# Side-chain replacements in a nanobody modelled against a DUF6968 family protein

Target, a DUF6968 family protein from Steroidobacteraceae (possibly one domain of it): MLNRTFSYIDMNNDCHNVVAIIDAPKKLELPLNAPPGQPGAYACDFRVNGADLDIKGSAFGVDEFHAVLGAFRDLRLQLDALGDRIKFLDIAGWTGIPRMVTLGDSIEVQRRIEAVLDNEHKKRQDELTARRLAAESKEKR

Starting nanobody, numbered sequentially along the chain: QVQLVESGGALVQPGGSLRLSCAASGFTSSSYLLRWYRQAPGKEREWVAGMESGGSFISYEDSVKGRFTISRDDARNTVYLQMNSLKPEDTAVYYCNVILREWYWGQGTQVTVSS

Predicted complex (target, then binder):
């Protein structure tokens, strides 16, 4: 069982501590007449306790990793709906849960999306380097 | 209640194509597993293809790889199975399956591949 505490500001501007919980994944029991030779099925439950938030759900996957990653994805999406009212480490609107790139319908699609992310990271690093070099040039004058 | 309705089953010649549909309703979860199964006469039901409800983690049984394609139309909450290069051994009743906490099945649609 994993958990994280957030600060939450309700519509009356009252501050609450709320706790998100992700349970350990579980293999689902097969029905008595289940077909043989099938892929597995796993569940991972999650919820948020506090301030009467109605955030909960279950993610399902073909293995434990798939189910847990689905729970993080779905939890992140539900927390995003709270906008700047949810806080982690005193940063409004930040959950500390990254967005996930999914496989889509092929590994080639996933690699293409990831390449876009890599290019954006490089672009940002180049910008930071340029600012540092510009600042250093001003100091030498 | 969860309801799954398959359609698109037909009689086709070997080498032909069919597109099966599964209309899903009666649940509100955004996360579930979608699967196609089939049952040939006198045989046990077998898994054919699967995907996660968001359109990821697509997999196929070896005998249908490259011939069958599972897909989903989010707007219509419908799952498809495109079947190409059909063979007589593909003759079966095809079932749509949704896995949440429980396993849900449709009533099936008959696919017959013969000359």
């Amino acid at each position: 069982m994993l958990n994280r505490t957030f600060s939450y500001i309700d519509m009356n501007n009252d501050c609450h501590n709320v706790v998100a919980i992700i349970d350990a994944p579980k293999k689902l029991e097969l029905p008595l007449n289940a077909p043989p030779g099938q892929p597995g099925a796993y569940a991972c439950d999650f919820r948020v306790n506090g301030a009467d938030l109605d955030i909960k759900g279950s993610a399902f996957g073909v293995d434990e990793f798939h189910a847990v990653l689905g729970a993080f994805r779905d939890l992140r999406l539900q927390l995003d709906a709270l906008g700047d009212r949810i806080k982690f480490l005193d940063i409004a609107g930040w959950t500390g849960i990254p967005r996930m790139v999914t496989l889509g319908d092929s590994i080639e699609v996933q690699r293409r999306i990831e390449a876009v992310l890599d290019n954006e990271h490089k672009k940002r690093q180049d910008e930071l380097t340029a600012r540092r070099l510009a600042a250093e040039s001003k100091e030498k004058r | 209640q969860v309801q799954l309705v398959e359609s698109g089953g037909a009689l086709v010649q070997p080498g032909g194509s069919l597109r099966l549909s599964c209309a899903a309703s009666g649940f509100t979860s955004s996360s579930y597993l979608l699967r196609w199964y089939r049952q040939a006469p006198g045989k046990e039901r077998e898994w054919v293809a699967g995907m996660e409800s968001g359109g990821s983690f697509i997999s196929y049984e070896d005998s249908v790889k490259g011939r069958f394609t599972i897909s989903r139309d989010d707007a219509r909450n419908t799952v498809y199975l495109q079947m190409n290069s059909l063979k007589p051994e593909d003759t079966a009743v095809y079932y749509c399956n949704v896995i949440l906490r429980e396993w849900y099945w449709g009533q099936g649609t008959q696919v017959t591949v013969s000359s």

All structures and binding outcomes here are computer predictions, judged from the modelled interface rather than measured.

Trial 1. R35V, S56H and L100W together sharply decrease predicted affinity relative to the starting design, which remains the reference. Originally, R35 in CDR1 hydrogen-bonds to target Q38 and the backbone of P39 and G40, S56 in CDR2 rests against target T102, and L100 in CDR3 lies on target F60. The variant cannot be placed reliably. Valine cannot supply arginine's hydrogen bonds, but either new ring could also contribute to the loss.

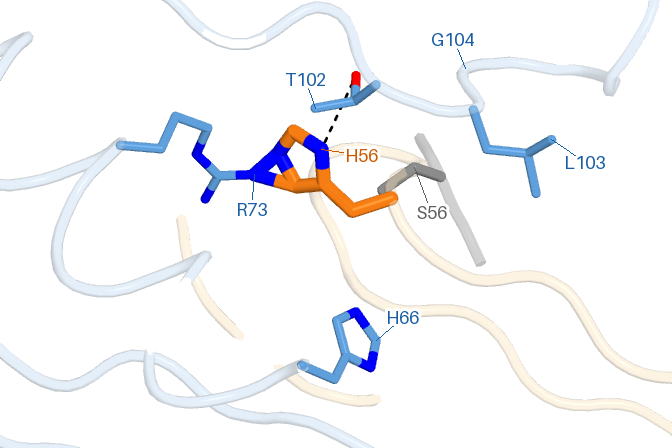
S56H near target H66, R73 and T102–G104, with the old side chain gray, the new one orange and target residues blue. These views use one predicted model apiece and draw its polar contacts as dashes; some don't hold up in repeat predictions, and the text doesn't count them.

Trial 2. With R35F, F57L and L100F, the nanobody ranks lower and the reference stands. Phenylalanine at 35 has no side-chain donors for the target's Q38–G40 loop, leucine at CDR2 position 57 removes the ring that meets target H66, and position 100 grows bulkier beside target F60. No dependable complex emerges, and the three effects cannot be separated.

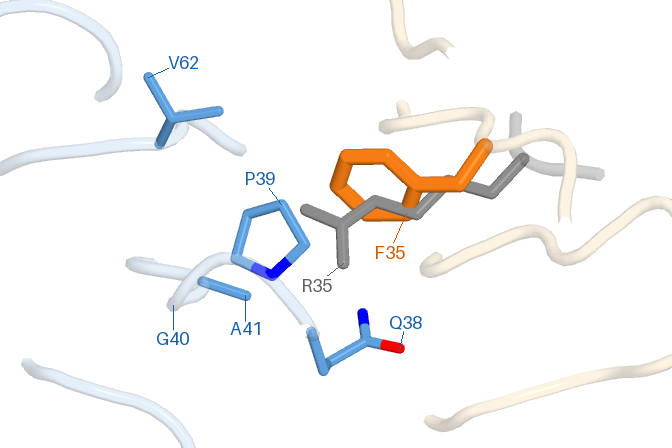
R35F beside target Q38–A41 and V62.

Trial 3. L100V leaves predicted affinity essentially unchanged and is not kept. Valine lies against target F60 as leucine does, and the binder's R101 gains a hydrogen bond to target S58. The contact with F60 apparently does not require leucine's full length.

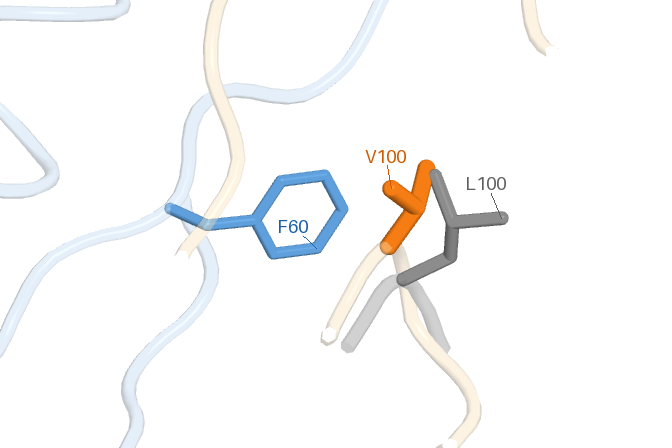
L100V beside target F60.

Trial 4. F57Y is predicted to improve binding and becomes the reference. The ring retains its contact with target H66 and now also reaches V62. Elsewhere, hydrogen bonds form from binder S30 to target D74 and from binder R101 to target S58. The added hydroxyl has no identified partner, so the benefit may come from a better-seated ring and small adjustments across the interface.

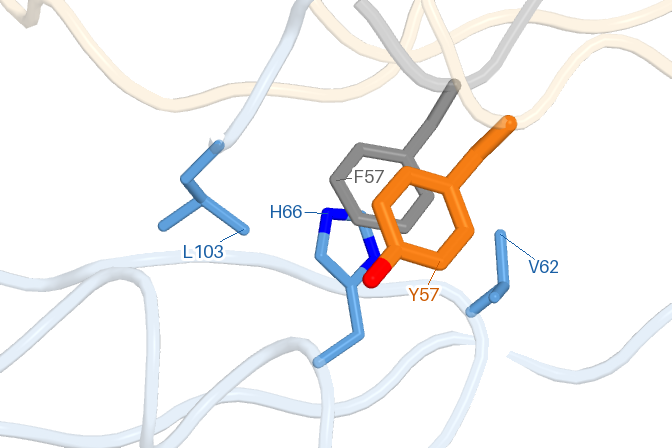
F57Y near target V62, H66 and L103.

Trial 5. The combination of L33T, R35D and L100I ranks far lower and is discarded. In the reference, L33 of CDR1 covers target A41, F60 and G61, a nonpolar patch that threonine would probably fill less well. Aspartate at 35 cannot donate hydrogen bonds to the target's backbone carbonyls, whereas isoleucine at 100 is a conservative replacement. The CDR1 changes are the likelier causes, although the model offers no trustworthy pose to confirm this.

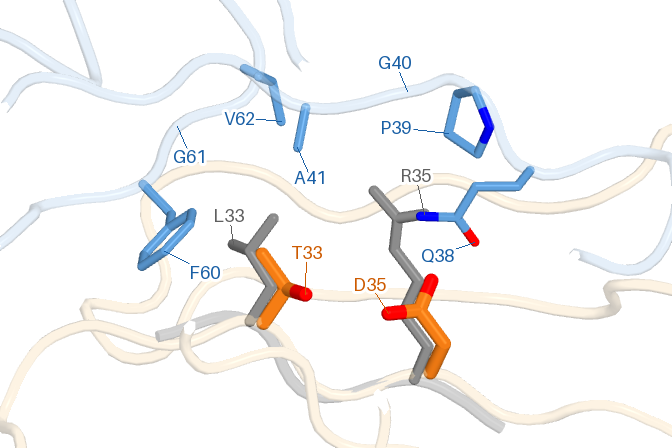
R35D and L33T near target Q38–A41 and F60–V62.

Trial 6. Y32L, L100M and W103L are expected to give a much weaker binder, so the reference is retained. Beforehand, Y32 in CDR1 only grazes target F60, L100 packs against it, and W103 in CDR3 spans target L30, P31 and Q38. The variant's position on the target is uncertain. Losing the broad tryptophan ring is a plausible cause, but that replacement is not tested alone.

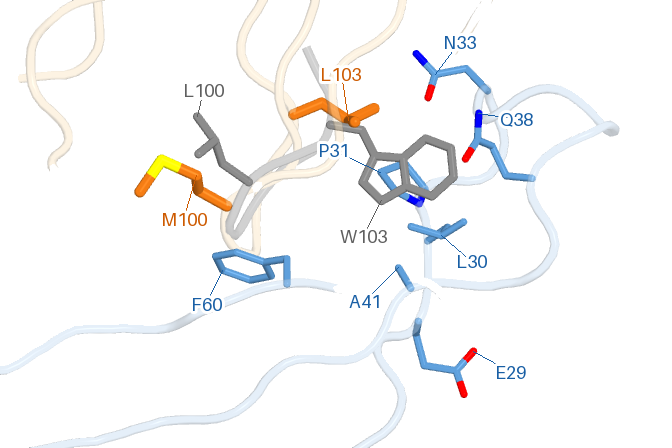
W103L and L100M near target L30, P31, Q38 and F60.

Trial 7. R35K decreases predicted affinity and is not adopted. Lysine keeps the charge but only brushes target Q38 and P39, losing arginine's hydrogen bonds to the loop. Binder W47 also leaves target P39 and binder I99 leaves target A41, while W103 gains a contact with target A34. Positive charge alone seems insufficient: the loop probably needs the several donors of arginine's flat guanidinium group.

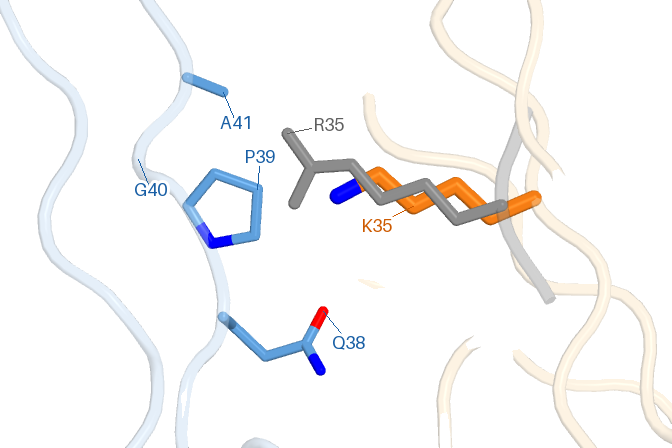
R35K beside target Q38–A41.

Trial 8. For S56Y the predicted effect is negative, and serine stays. In the reference, S56 hydrogen-bonds to the backbone of target G104 and touches G104 and D105. Tyrosine instead lies against target R73, M100 and T102 and bonds to the backbone of V101. These new contacts apparently fail to compensate for giving up the close approach to G104.

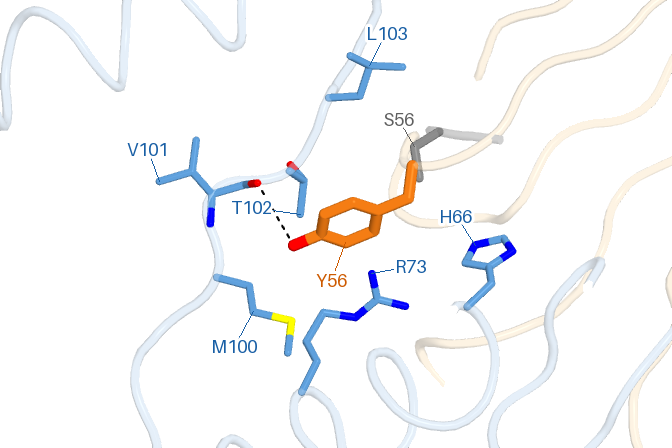
S56Y near target R73 and M100–L103, with the old binder superimposed on the new pose.

Trial 9. Y57R is predicted to impair binding severely and is dropped. Tyrosine packs against target V62 and H66, whereas the arginine variant has no well-defined binding mode. A flexible, charged side chain is probably a poor substitute for an aromatic ring on this patch.

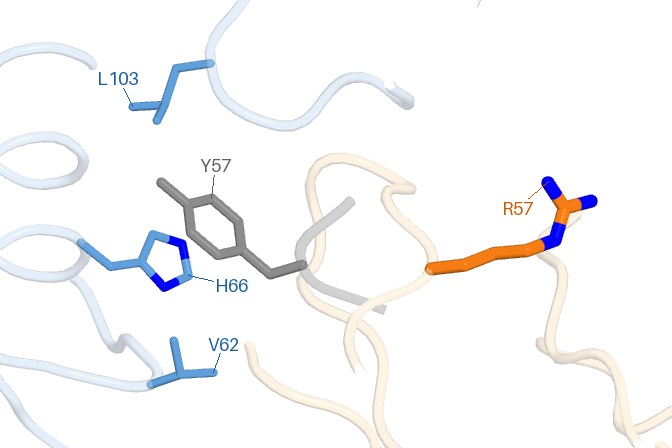
Y57R near target V62, H66 and L103, with the variant superimposed on the earlier design's pose.

Trial 10. L100T ranks about level with the reference, which keeps leucine. Threonine still contacts target F60. Binder S56 gains a hydrogen bond to target H66, while binder S30, S31 and R101 lose their respective contacts with target D74, A59 and S58. As with valine, a smaller side chain appears to be tolerated here, even a partly polar one.

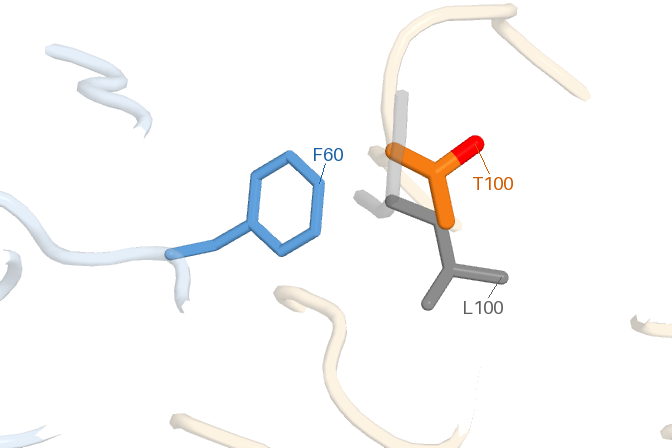
L100T beside target F60.

Trial 11. Predicted affinity increases with S56G, which is carried forward. Serine's contacts with target G104 and D105 give way to a hydrogen bond between the backbones of binder G56 and target G104. Binder Y57 now also packs against G104, although framework Y37 loses target P35. Removing the side chain may let the two loops meet more closely, consistent with the lower rank of tyrosine at this position.

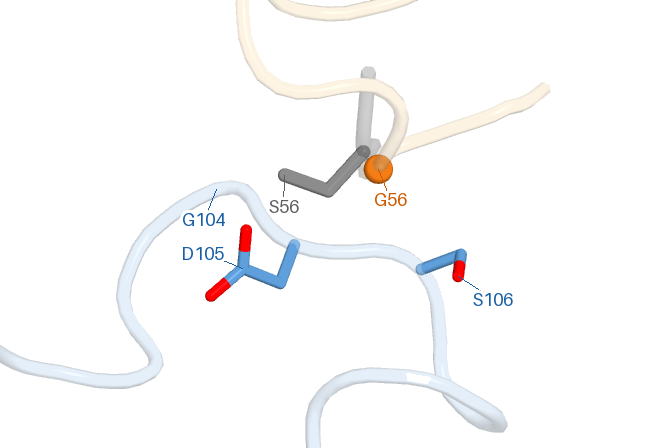
S56G beside target G104, D105 and S106.

Trial 12. E52D, in CDR2, is expected to make a weaker binder and is set aside. Glutamate touches target H66 and forms a salt bridge with R73. The shorter aspartate hydrogen-bonds to H66 but loses the bridge, and binder G56 and Y57 both disengage from target G104. Framework Y37 and R45 gain contact with target P35, and W47 with target Q38, but these gains seem not to offset the losses.

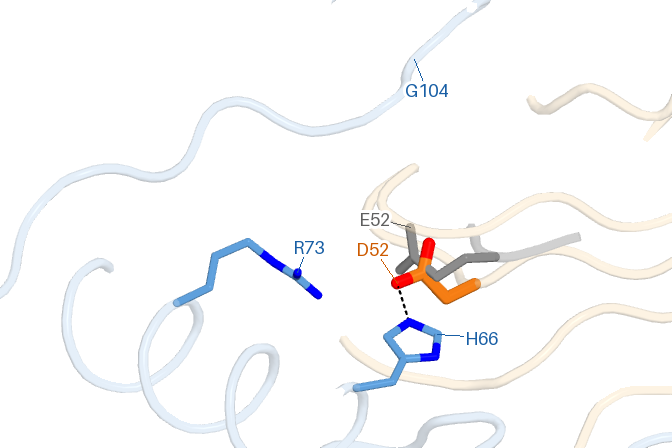
E52D near target H66, R73 and G104.

Trial 13. Y32R, E52L and R101E have a strongly negative predicted effect, and none is retained. Leucine at 52 cannot pair with target R73. R101, which forms a salt bridge with target D45 and a hydrogen bond to S58, becomes an acid that D45 would probably repel. Position 32, previously in marginal contact with target F60, acquires a charge. With no credible pose, the contribution of each remains unresolved.

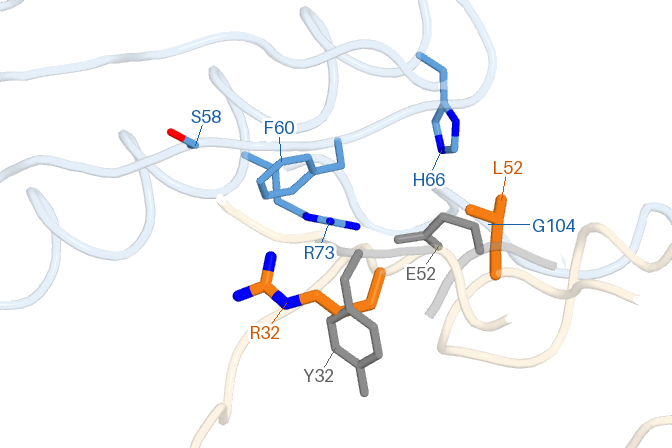
E52L and Y32R near target S58, F60, H66 and R73.

Trial 14. The variant carrying S29L, G54L and L100N ranks far below the reference, which is unchanged. CDR1 position 29 loses its faint contact with target S58, and N100 stays on target F60. In CDR2, G54 only skims target G104 and D105, whereas L54 packs against target L69, G70 and R73. Binder Y32, Y37 and W47 add contacts, but the E52 salt bridge to target R73, the G55 backbone bond to target G104 and the S31 contact with target A59 disappear. Leucine may crowd out these CDR2 interactions, though its effect is not isolated.

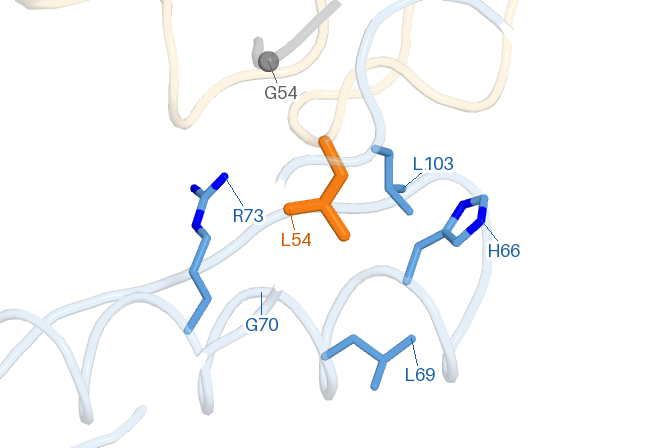
G54L near target H66, L69, G70 and R73, with the old binder superimposed on the new pose.

Trial 15. S31D causes a large decrease in predicted affinity and is rejected. This CDR1 serine sits against target A59 and hydrogen-bonds to R73, and the variant cannot be positioned with confidence. Although aspartate might pair with R73, it is larger than serine and would bring a negative charge near target D74, either of which could explain the result.

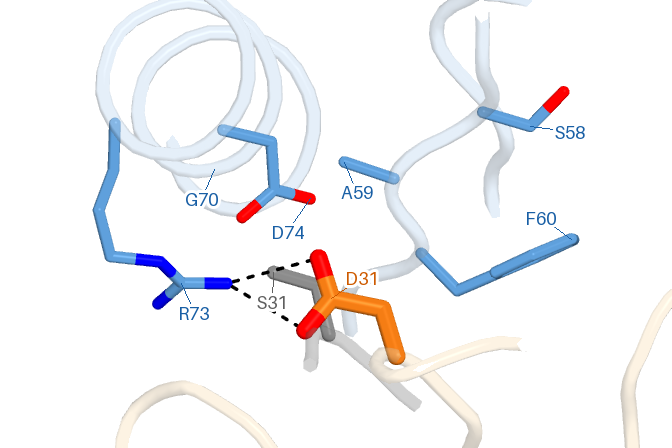
S31D near target S58–F60, R73 and D74.

Trial 16. E52D, G54D and I99V together rank higher and form the new reference. D52 again hydrogen-bonds to target H66, while D54 takes over the salt bridge to R73 and touches T102. In CDR3, isoleucine's packing against target A41 gives way to valine's light contact with L28, A41 and F60. Binder S29 gains a bond to the backbone of target S58, L33 shifts from target A41 to V62, and R101 adds packing on target F60. Binder G55 and Y57 lose their contacts with target G104. Since E52D alone ranks lower, the paired aspartates may succeed by engaging both H66 and R73, but I99V could also contribute.

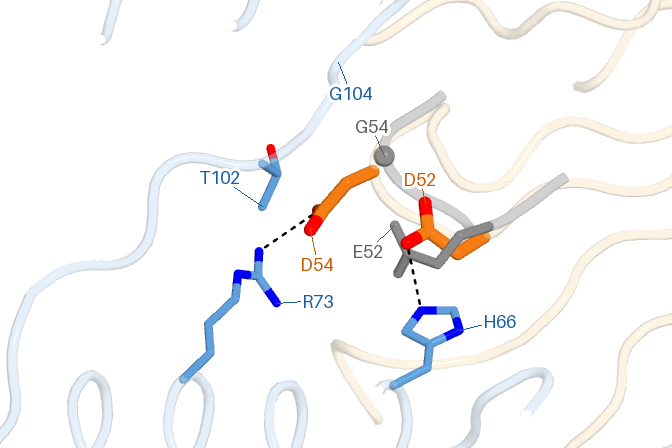
E52D and G54D near target H66, R73, T102 and G104.

Trial 17. I58V makes no appreciable difference to predicted binding, and isoleucine is kept. This CDR2 residue has only a glancing contact with target D105, and valine has no persistent contact at all. Binder L33 regains target A41. Position 58 seems peripheral to the interface.

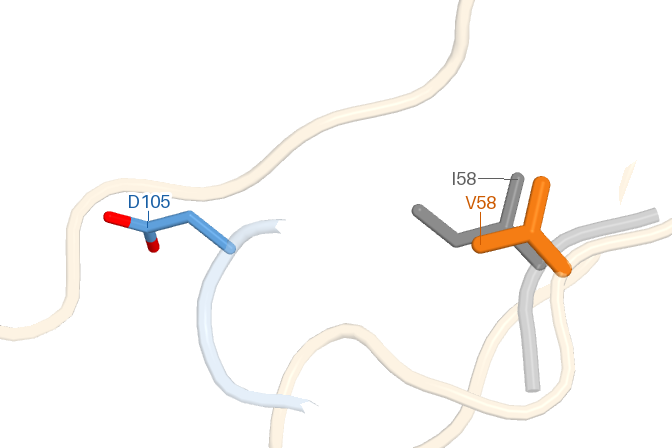
I58V near target D105.

The best design is that of trial 16, which carries E52D, G54D, S56G, F57Y and I99V. It ranks far higher than the starting nanobody, and its interface is predicted with moderate confidence.

Final sequence: QVQLVESGGALVQPGGSLRLSCAASGFTSSSYLLRWYRQAPGKEREWVAGMDSDGGYISYEDSVKGRFTISRDDARNTVYLQMNSLKPEDTAVYYCNVVLREWYWGQGTQVTVSS

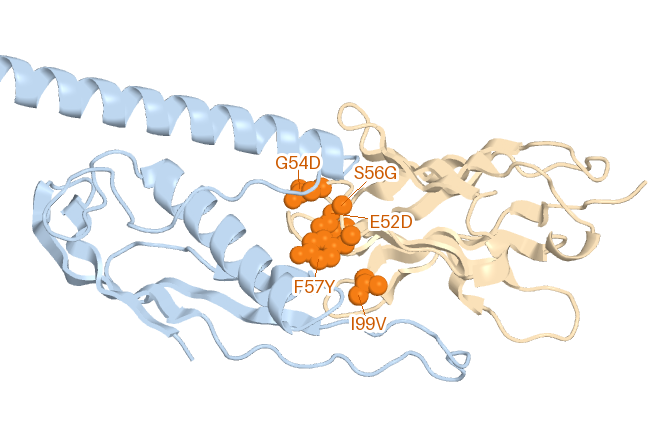
The final complex, with the target pale blue, the binder pale orange and side chains that differ from the start shown as orange spheres.

Against this target, the predictions favor arginine at binder position 35 to bond with the target's P39–G40 backbone, and small hydroxyl side chains at 30 and 31 facing target R73 and D74. In CDR2 they favor tyrosine at 57 against target V62 and H66, glycine at 56 beside target G104, and an acid that reaches target R73, supplied in the best design by D54 while D52 bonds to target H66. Binder L33 on target F60–V62, R101 opposite target D45 and W103 on target L30 and P31 also carry the modelled interface, although they are replaced only in combinations. Position 100 tolerates valine or threonine, and position 58 tolerates valine. The predictions disfavor lysine at 35, aspartate at 31, tyrosine at 56, arginine at 57, and shortening E52 without providing another partner for target R73.